# Edits to a nanobody against a DUF7253 domain-containing protein

The starting design was a 113-residue nanobody (VHH) modelled with all three CDRs against its target, a DUF7253 domain-containing protein from unclassified Caudoviricetes. All complexes were computer models, and the binding outcomes drawn from them are predictions, not measurements.

Target sequence, possibly one domain of the protein: MRYIGEIGFAETRETSPGIWQEVITPRRYRGTVRTASRRYNDGDYVNGSLKTNAVISIVGDDYAFKYLFAIRWCMWMNTLWTVAYVDVKRPRIELTLGDRYNVQNGG

Starting nanobody: QVQLVESGGGLVQPGRSLRLSCAASGYSVSDKPSAWYRQAPGKQRELVASILNDGVTYYADSVKGRFTISRDNGKNTVYLQMNSLKPEDTAVYYCNVQVNAYWGQGTQVTVSS

Folding the sequences together gives this model.
């Protein structure tokens, strides 16, 4: 169960002189999917919300380990998901996906 | 509900030391990643140090060798030991204890003659 996808990391950028804003920059990672969410695929909903039970195990790089706290979402099934839980199992980072990511801070 | 209480900031002379504390309630810091960030006036918020659930630590280049992050699971507290303080370390320091951004209100550290 191969994973190739983007992880969204928050970075602060100077968007105007003297004005710093949080911007999410995607970075591509490879790994595996351990718990496929087939019961949520093909339009399956739980309580009216699209759900997944996937755990994404990426091969971490120095950036991902250092900026673990900046992760805002993980791409899975062409959908952005929040990360409910993170567990470091070197050289892997395990991301337990949460709810569908809602773009709340700039879009 | 999660609450974070940061303490240990203050005004100190260059070369001195401070120890910041982040006491958590409603959330266990045991075997979980934690971090300290800082923000100086007119600068972006930056990662200072982090400690991951396996105990591995990371530091910004500007503080490496001078600052030490640690965790006391018995007190449910994360620490930042800051040695050899410089004026450039002047900032508000923030504790962060969850990937979904539990933050304290911050504690001011001022290093001046």
């Amino acid at each position: 169960m191969r994973y190739i996808g983007e992880i969204g990391f928050a970075e602060t950028r100077e968007t105007s002189p003297g004005i710093w804003q949080e911007v999410i920059t995607p970075r591509r990672y490879r790994g595996t999917v351990r718990t496929a969410s087939r019961r949520y695929n093909d339009g399956d909903y739980v309580n009216g919300s699209l759900k997944t039970n996937a755990v994404i195990s990426i091969v971490g790089d120095d950036y991902a380990f250092k900026y673990l706290f900046a992760i805002r979402w993980c791409m899975w099934m062409n959908t952005l998901w929040t990360v409910a839980y993170v567990d470091v199992k070197r050289p892997r980072i395990e991301l337990t996906l949460g709810d569908r990511y809602n773009v709340q801070n700039g879009g | 509900q999660v609450q974070l209480v940061e303490s240990g900031g203050g005004l100190v002379q260059p070369g001195r030391s401070l120890r910041l504390s982040c006491a958590a309630s409603g959330y266990s810091v045991s075997d979980k990643p934690s971090a300290w960030y800082r923000q100086a006036p007119g600068k972006q918020r930056e990662l200072v140090a982090s400690i991951l659930n396996d105990g591995v630590t990371y530091y910004a280049d500007s503080v490496k060798g001078r600052f030490t992050i640690s965790r006391d699971n018995g007190k449910n507290t994360v620490y930042l030991q800051m040695n050899s303080l410089k004026p450039e370390d002047t900032a508000v320091y923030y504790c962060n204890v969850q990937v979904n951004a539990y933050w304290g209100q911050g504690t001011q550290v001022t290093v001046s003659s």

Residues are numbered sequentially along each chain, without an antibody numbering scheme. CDR1 and CDR3 met target Leu68 and Phe69, in a helix, and Tyr85 and Val86, in a strand. CDR2 covered target Phe65, Lys66, Asp87, Val88 and Arg90. In the framework, Gln44 lay against target Thr12 and Trp20, and Leu47 against target Lys66 and Tyr67. Every edit below was made to the nanobody.

## 1. P33N and N100Q

Pro33 in CDR1 packed against target Leu68 and Phe69, while Asn100 in CDR3 had no stable contact. The modelled interface improved, and this candidate became the best design so far. Asn33 kept the packing and hydrogen-bonded to the target backbone at Val86, and Gln100 did so at Val83. Either new bond could have contributed.

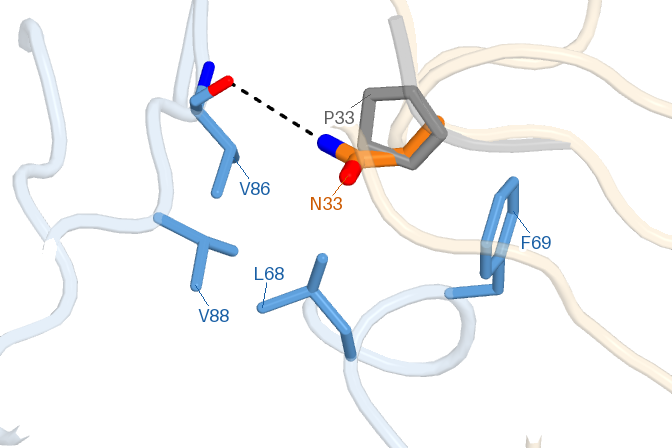
P33N near target Leu68, Phe69, Val86 and Val88, with the old side chain gray, the new one orange and target residues blue. In every panel, a dashed line is a polar contact in that particular model; the text goes by what most predictions agree on, which may be fewer bonds.

## 2. Y58K

Tyr58 in CDR2 rested on target Phe65 and Lys66 and hydrogen-bonded to target Arg90. Lysine brought a large predicted loss and was not kept. No reliable pose emerged, but the edit probably removed useful ring packing while placing a positive charge beside two basic target residues.

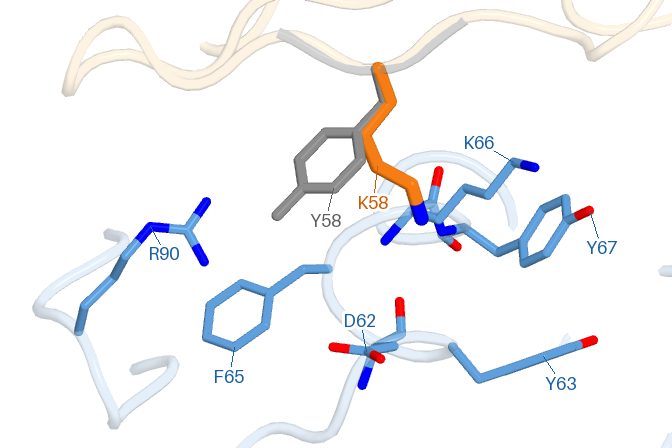
Y58K laid onto the earlier pose, near target Phe65, Lys66 and Arg90.

## 3. N33T, S50L and L52F

Asn33 touched target Leu68, Phe69 and Val86. In CDR2, Ser50 met target Phe69, and Leu52 met target Phe65 and Val88. The candidate was far inferior by the score and was dropped. Its placement was uncertain; crowding by the larger CDR2 side chains or loss of the Asn33 hydrogen bond may have been responsible.

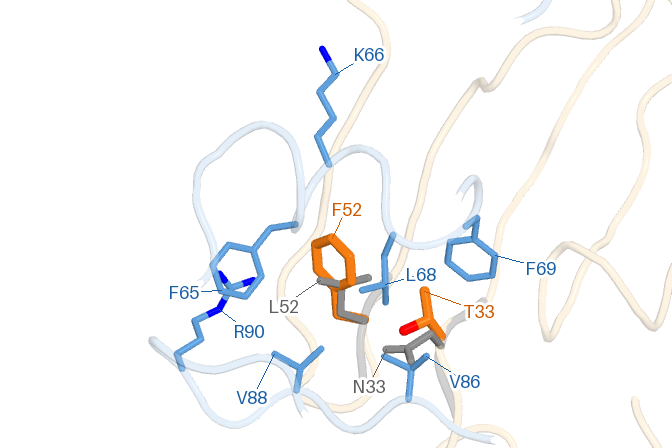
L52F and N33T laid onto the earlier pose, near target Phe65, Leu68, Phe69 and Val88.

## 4. Y58S

Serine replaced the tyrosine that spanned target Phe65, Lys66 and Arg90. The edit was predicted to be damaging and was discarded. Ser58 only grazed target Lys66, and binder Leu52 lost target Phe65, although binder Asn53 gained packing on target Asp87. Serine retained a hydroxyl but apparently lacked the ring's reach and surface.

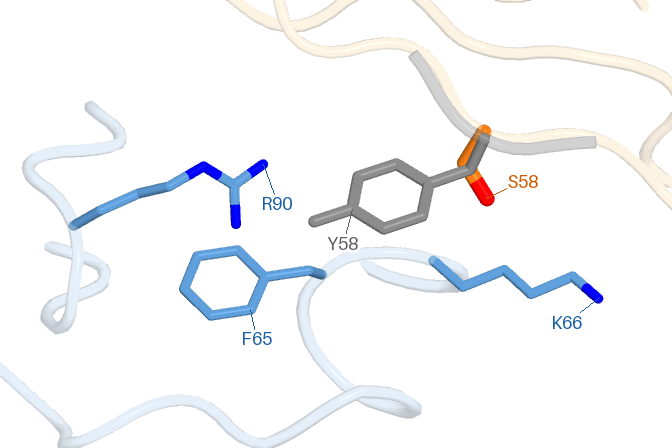
Y58S near target Phe65, Lys66 and Arg90.

## 5. A35I and L52W

Ala35 in CDR1 lay against target Phe69, and Leu52 against target Phe65 and Val88. The modelled interface deteriorated sharply, so neither edit was retained. The candidate could not be placed with confidence. Both edits added bulk at existing contacts, suggesting overfilling at one or both.

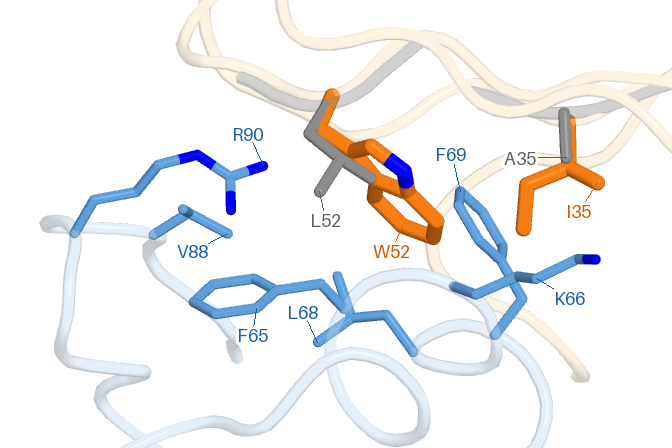
L52W and A35I laid onto the earlier pose, near target Phe65, Phe69 and Val88.

## 6. N96Y

Asn96 in CDR3 packed against target Phe69. Tyrosine was predicted to be tolerated, without clear advantage, and was not adopted. Tyr96 still met target Phe69. Binder Leu52 gained target Leu68 and Phe69, and binder Gln98 hydrogen-bonded to the Leu68 backbone, but binder Val99 lost target Val86. These changes may have cancelled out.

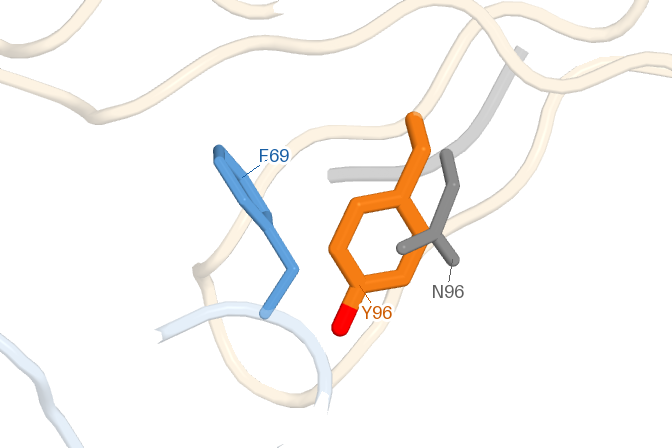
N96Y beside target Phe69.

## 7. L52F and V99D

Leu52 contacted target Phe65 and Val88, while Val99 in CDR3 contacted target Ile71 and Val86. A large predicted loss ruled the pair out. Phe52 kept its partners and reached target Arg90, whereas Asp99 moved to target Tyr85. Binder Asn33 lost its Leu68 packing and Val86 hydrogen bond, and binder Ser50 lost target Phe69. The larger ring, or a charge at a hydrophobic contact, may have disturbed the fit.

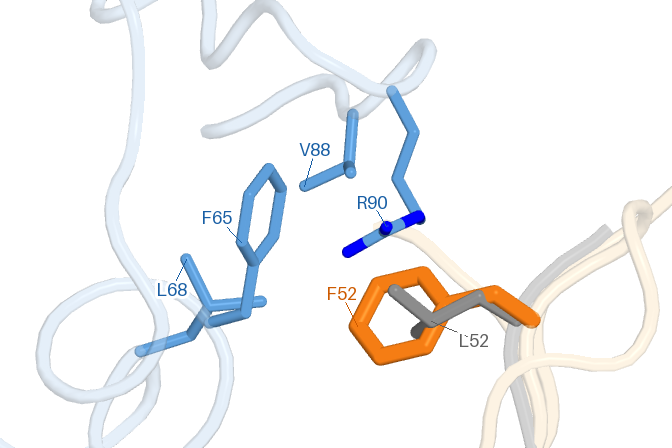
L52F near target Phe65, Leu68, Val88 and Arg90, with the old binder laid onto the new pose.

## 8. N53F and V56M

In CDR2, Asn53 hydrogen-bonded to target Asp87 and the Val88 backbone and packed on Val88, while Val56 leaned on target Arg90. The candidate was much inferior by the score and was set aside. It had no dependable pose. Phenylalanine may have been too bulky beside the target strand, though the longer methionine could also have interfered.

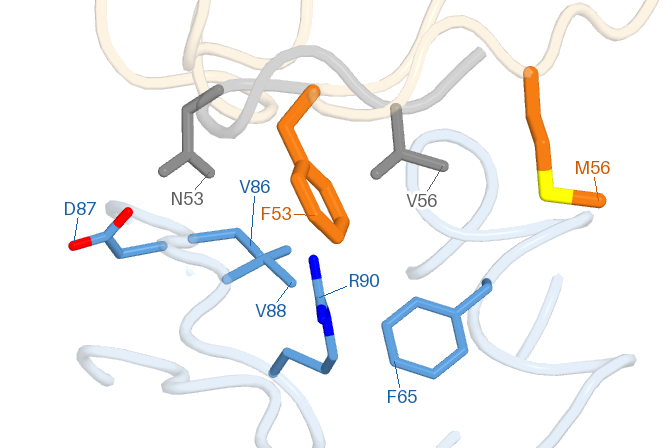
N53F and V56M near target Asp87, Val88 and Arg90.

## 9. N33D, S34T and Y58F

Asn33 contacted target Leu68, Phe69 and Val86, Ser34 brushed target Phe69, and Tyr58 spanned target Phe65, Lys66 and Arg90. The edits were predicted to be severely damaging and were abandoned. No pose was trustworthy. Aspartate lacks asparagine's side-chain hydrogen-bond donor and phenylalanine lacks tyrosine's hydroxyl, so even these similar shapes may have sacrificed polar contacts.

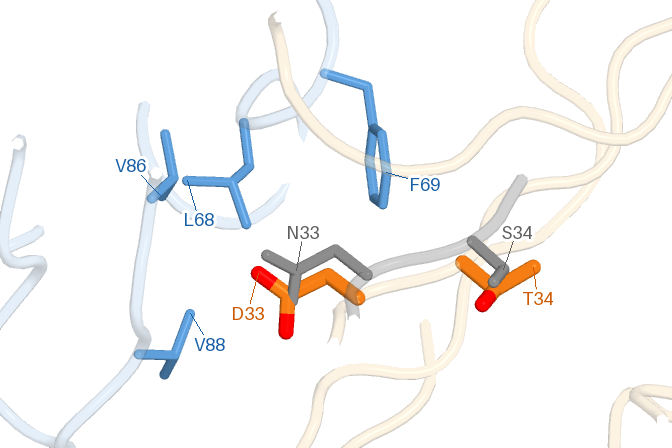
N33D and S34T near target Leu68, Phe69 and Val86.

## 10. D54T, V56L and Y58A

All three CDR2 residues met target Arg90: Asp54 through a salt bridge, Val56 through packing, and Tyr58 through a hydrogen bond alongside its Phe65 and Lys66 contacts. The modelled interface deteriorated greatly, and the best design so far stood. The pose was unresolved, plausibly because both polar partners of the arginine were removed together.

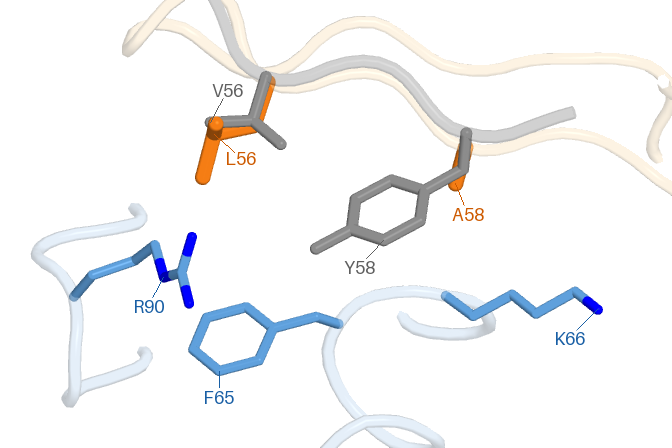
Y58A and V56L near target Phe65, Lys66 and Arg90.

## 11. S34A and A101N

Ser34 made only glancing contact with target Phe69, and Ala101 in CDR3 had no lasting partner. The score was essentially unchanged, and the edits were not carried forward. Ala34 still only brushed target Phe69 and Asn101 found no stable contact, consistent with peripheral positions.

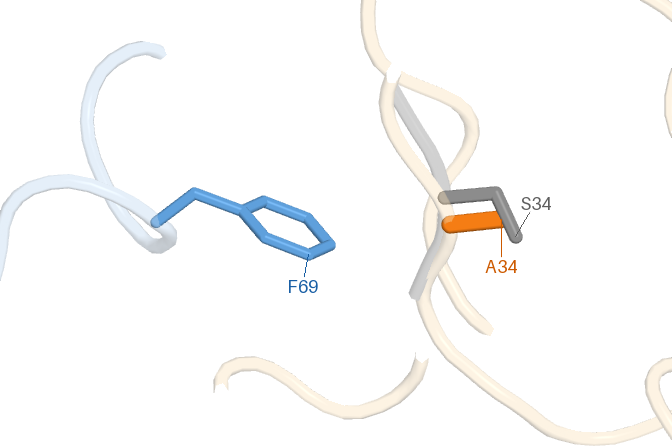
S34A beside target Phe69.

## 12. D54S

Asp54 formed the salt bridge with target Arg90. Serine alone caused a large predicted loss and was rejected. No convincing pose remained, suggesting that a small neutral hydroxyl could not stand in for the carboxylate.

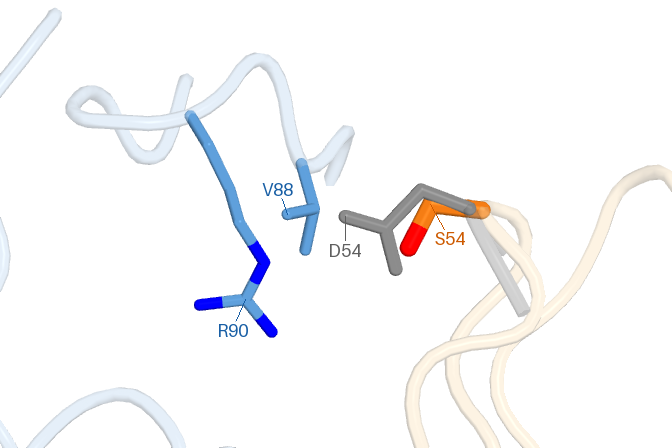
D54S laid onto the earlier pose, near target Val88 and Arg90.

## 13. D54W

The aspartate paired with target Arg90 was next changed to tryptophan. This candidate was far inferior by the score and was not kept. Its pose was also uncertain. Aromatic rings can stack on arginine, but with both small and large neutral replacements faring badly, the missing charge was the likeliest explanation.

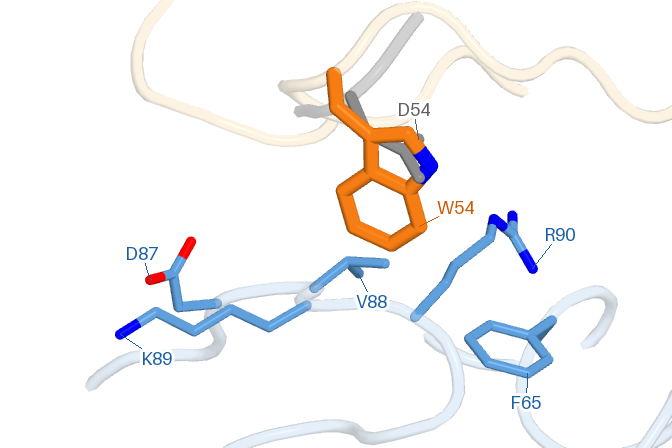
D54W laid onto the earlier pose, near target Asp87, Val88, Lys89 and Arg90.

## 14. S50W and D54K

Ser50 packed on target Phe69, and Asp54 paired with target Arg90. The combination was predicted to be highly damaging and was dropped. The nanobody shifted: Trp50 packed on target Leu68, Phe69 and Val88 and hydrogen-bonded to the Phe65 backbone, while Lys54 formed a salt bridge with target Asp87. Binder Leu47 gained target Lys66, but binder Asn33, Gln44 and Leu52 lost target Leu68, Trp20 and Phe65, respectively. The new contacts apparently did not compensate for those displaced.

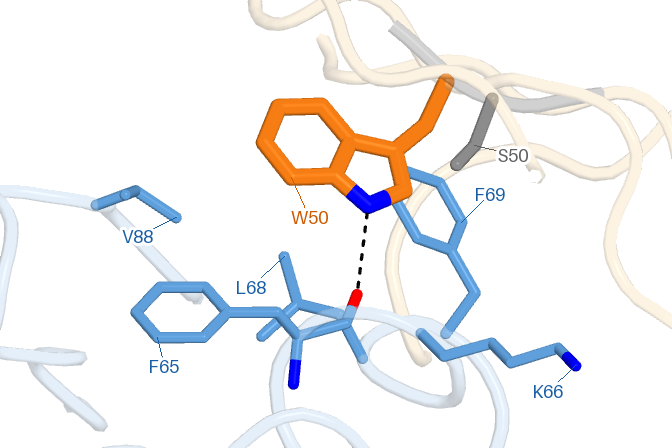
S50W near target Phe65, Leu68, Phe69 and Val88.

## 15. N96V

Valine replaced the asparagine lying against target Phe69. It yielded a predicted gain, making this the best design so far. Val96 kept the same partner, so the contacts alone did not explain the gain. A compact nonpolar side chain may have suited the ring better than either an amide or the bulkier tyrosine.

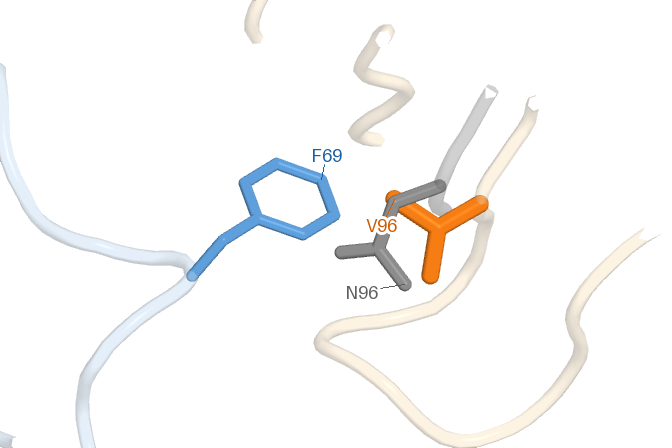
N96V beside target Phe69.

## 16. N53F, Y58Q and V99W

Asn53 engaged target Asp87 and Val88, Tyr58 met target Phe65, Lys66 and Arg90, and Val99 packed on target Val86. The modelled interface deteriorated severely, and none of the edits was retained. There was no credible pose. Losing Tyr58 had been costly on its own, and the two new rings may have added crowding.

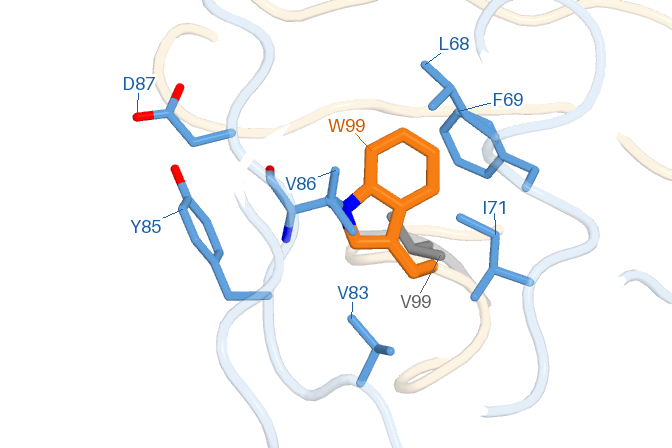
V99W near target Leu68, Phe69, Ile71 and Val86.

## 17. N33V and N53W

Both asparagines hydrogen-bonded to the same target strand, Asn33 at Val86 and Asn53 at Asp87 and Val88; Asn33 also packed on target Leu68 and Phe69. A large predicted loss followed, leaving the best design so far in place. The nanobody had no well-defined position. Removal of the amides, the bulk of tryptophan, or both could account for this.

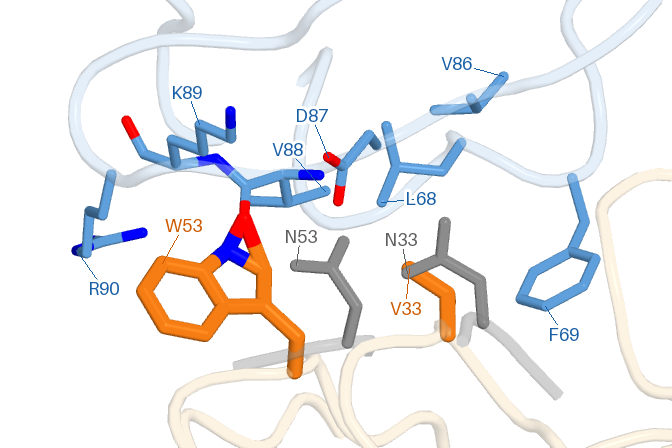
N33V and N53W near target Leu68, Phe69, Val86, Asp87 and Val88.

## 18. N53G, Q100N and A101K

Asn53 contacted target Asp87 and Val88. Gln100 by now packed on target Phe69 and hydrogen-bonded to its backbone, while Ala101 lacked a stable partner. The edits were predicted to be advantageous and were adopted. Gly53 had no persistent contact, Asn100 kept the backbone bond, and Lys101 grazed target Ala84. Binder Tyr37 gained a hydrogen bond to the target Phe69 backbone, and binder Leu52 gained target Leu68. Glycine may have let CDR2 settle closer, but no edit was tested alone. The Asn53 hydrogen bonds appeared dispensable in this combination.

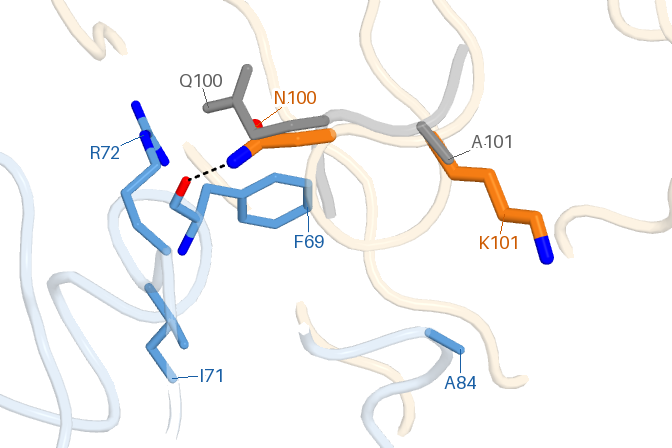
Q100N and A101K near target Phe69, Ile71, Arg72 and Ala84.

## The final design and the target's preferences

Candidate 18 was the best overall, far superior to the start by the score and with a confidently predicted interface. It carried P33N, N53G, N96V and A101K, with position 100 restored to asparagine.

Final nanobody: QVQLVESGGGLVQPGRSLRLSCAASGYSVSDKNSAWYRQAPGKQRELVASILGDGVTYYADSVKGRFTISRDNGKNTVYLQMNSLKPEDTAVYYCVVQVNKYWGQGTQVTVSS

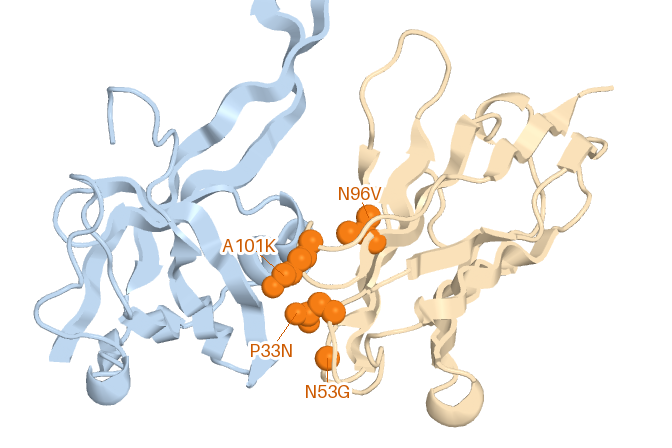
The final complex, with the target pale blue, the binder pale orange and side chains that differ from the start as orange spheres.

The predictions favored close, mostly compact packing around target Leu68 and Phe69, supplied by binder Asn33, Ala35, Ser50, Val96 and Val99, with Leu52 extending to target Phe65 and Val88. Valine was the best residue tried at 96. Polar side chains suited the exposed target backbone: binder Asn33 and Gln98 bonded at Val86, and Tyr37 and Asn100 at Phe69. Framework Gln44 against target Thr12 and Trp20, and Asp61 paired with target Lys66, completed the site but were never varied.

The clearest predicted preferences lay around target Arg90: a negative charge at binder position 54, and tyrosine at 58, whose ring also covered target Phe65 and Lys66. Val56 packed alongside. The predictions disfavored replacing Asp54 or Tyr58 and, on weaker evidence from combined edits, replacing Asn33, putting a charge at 99, or adding bulk at 35, 50, 52, 53, 56 or 99.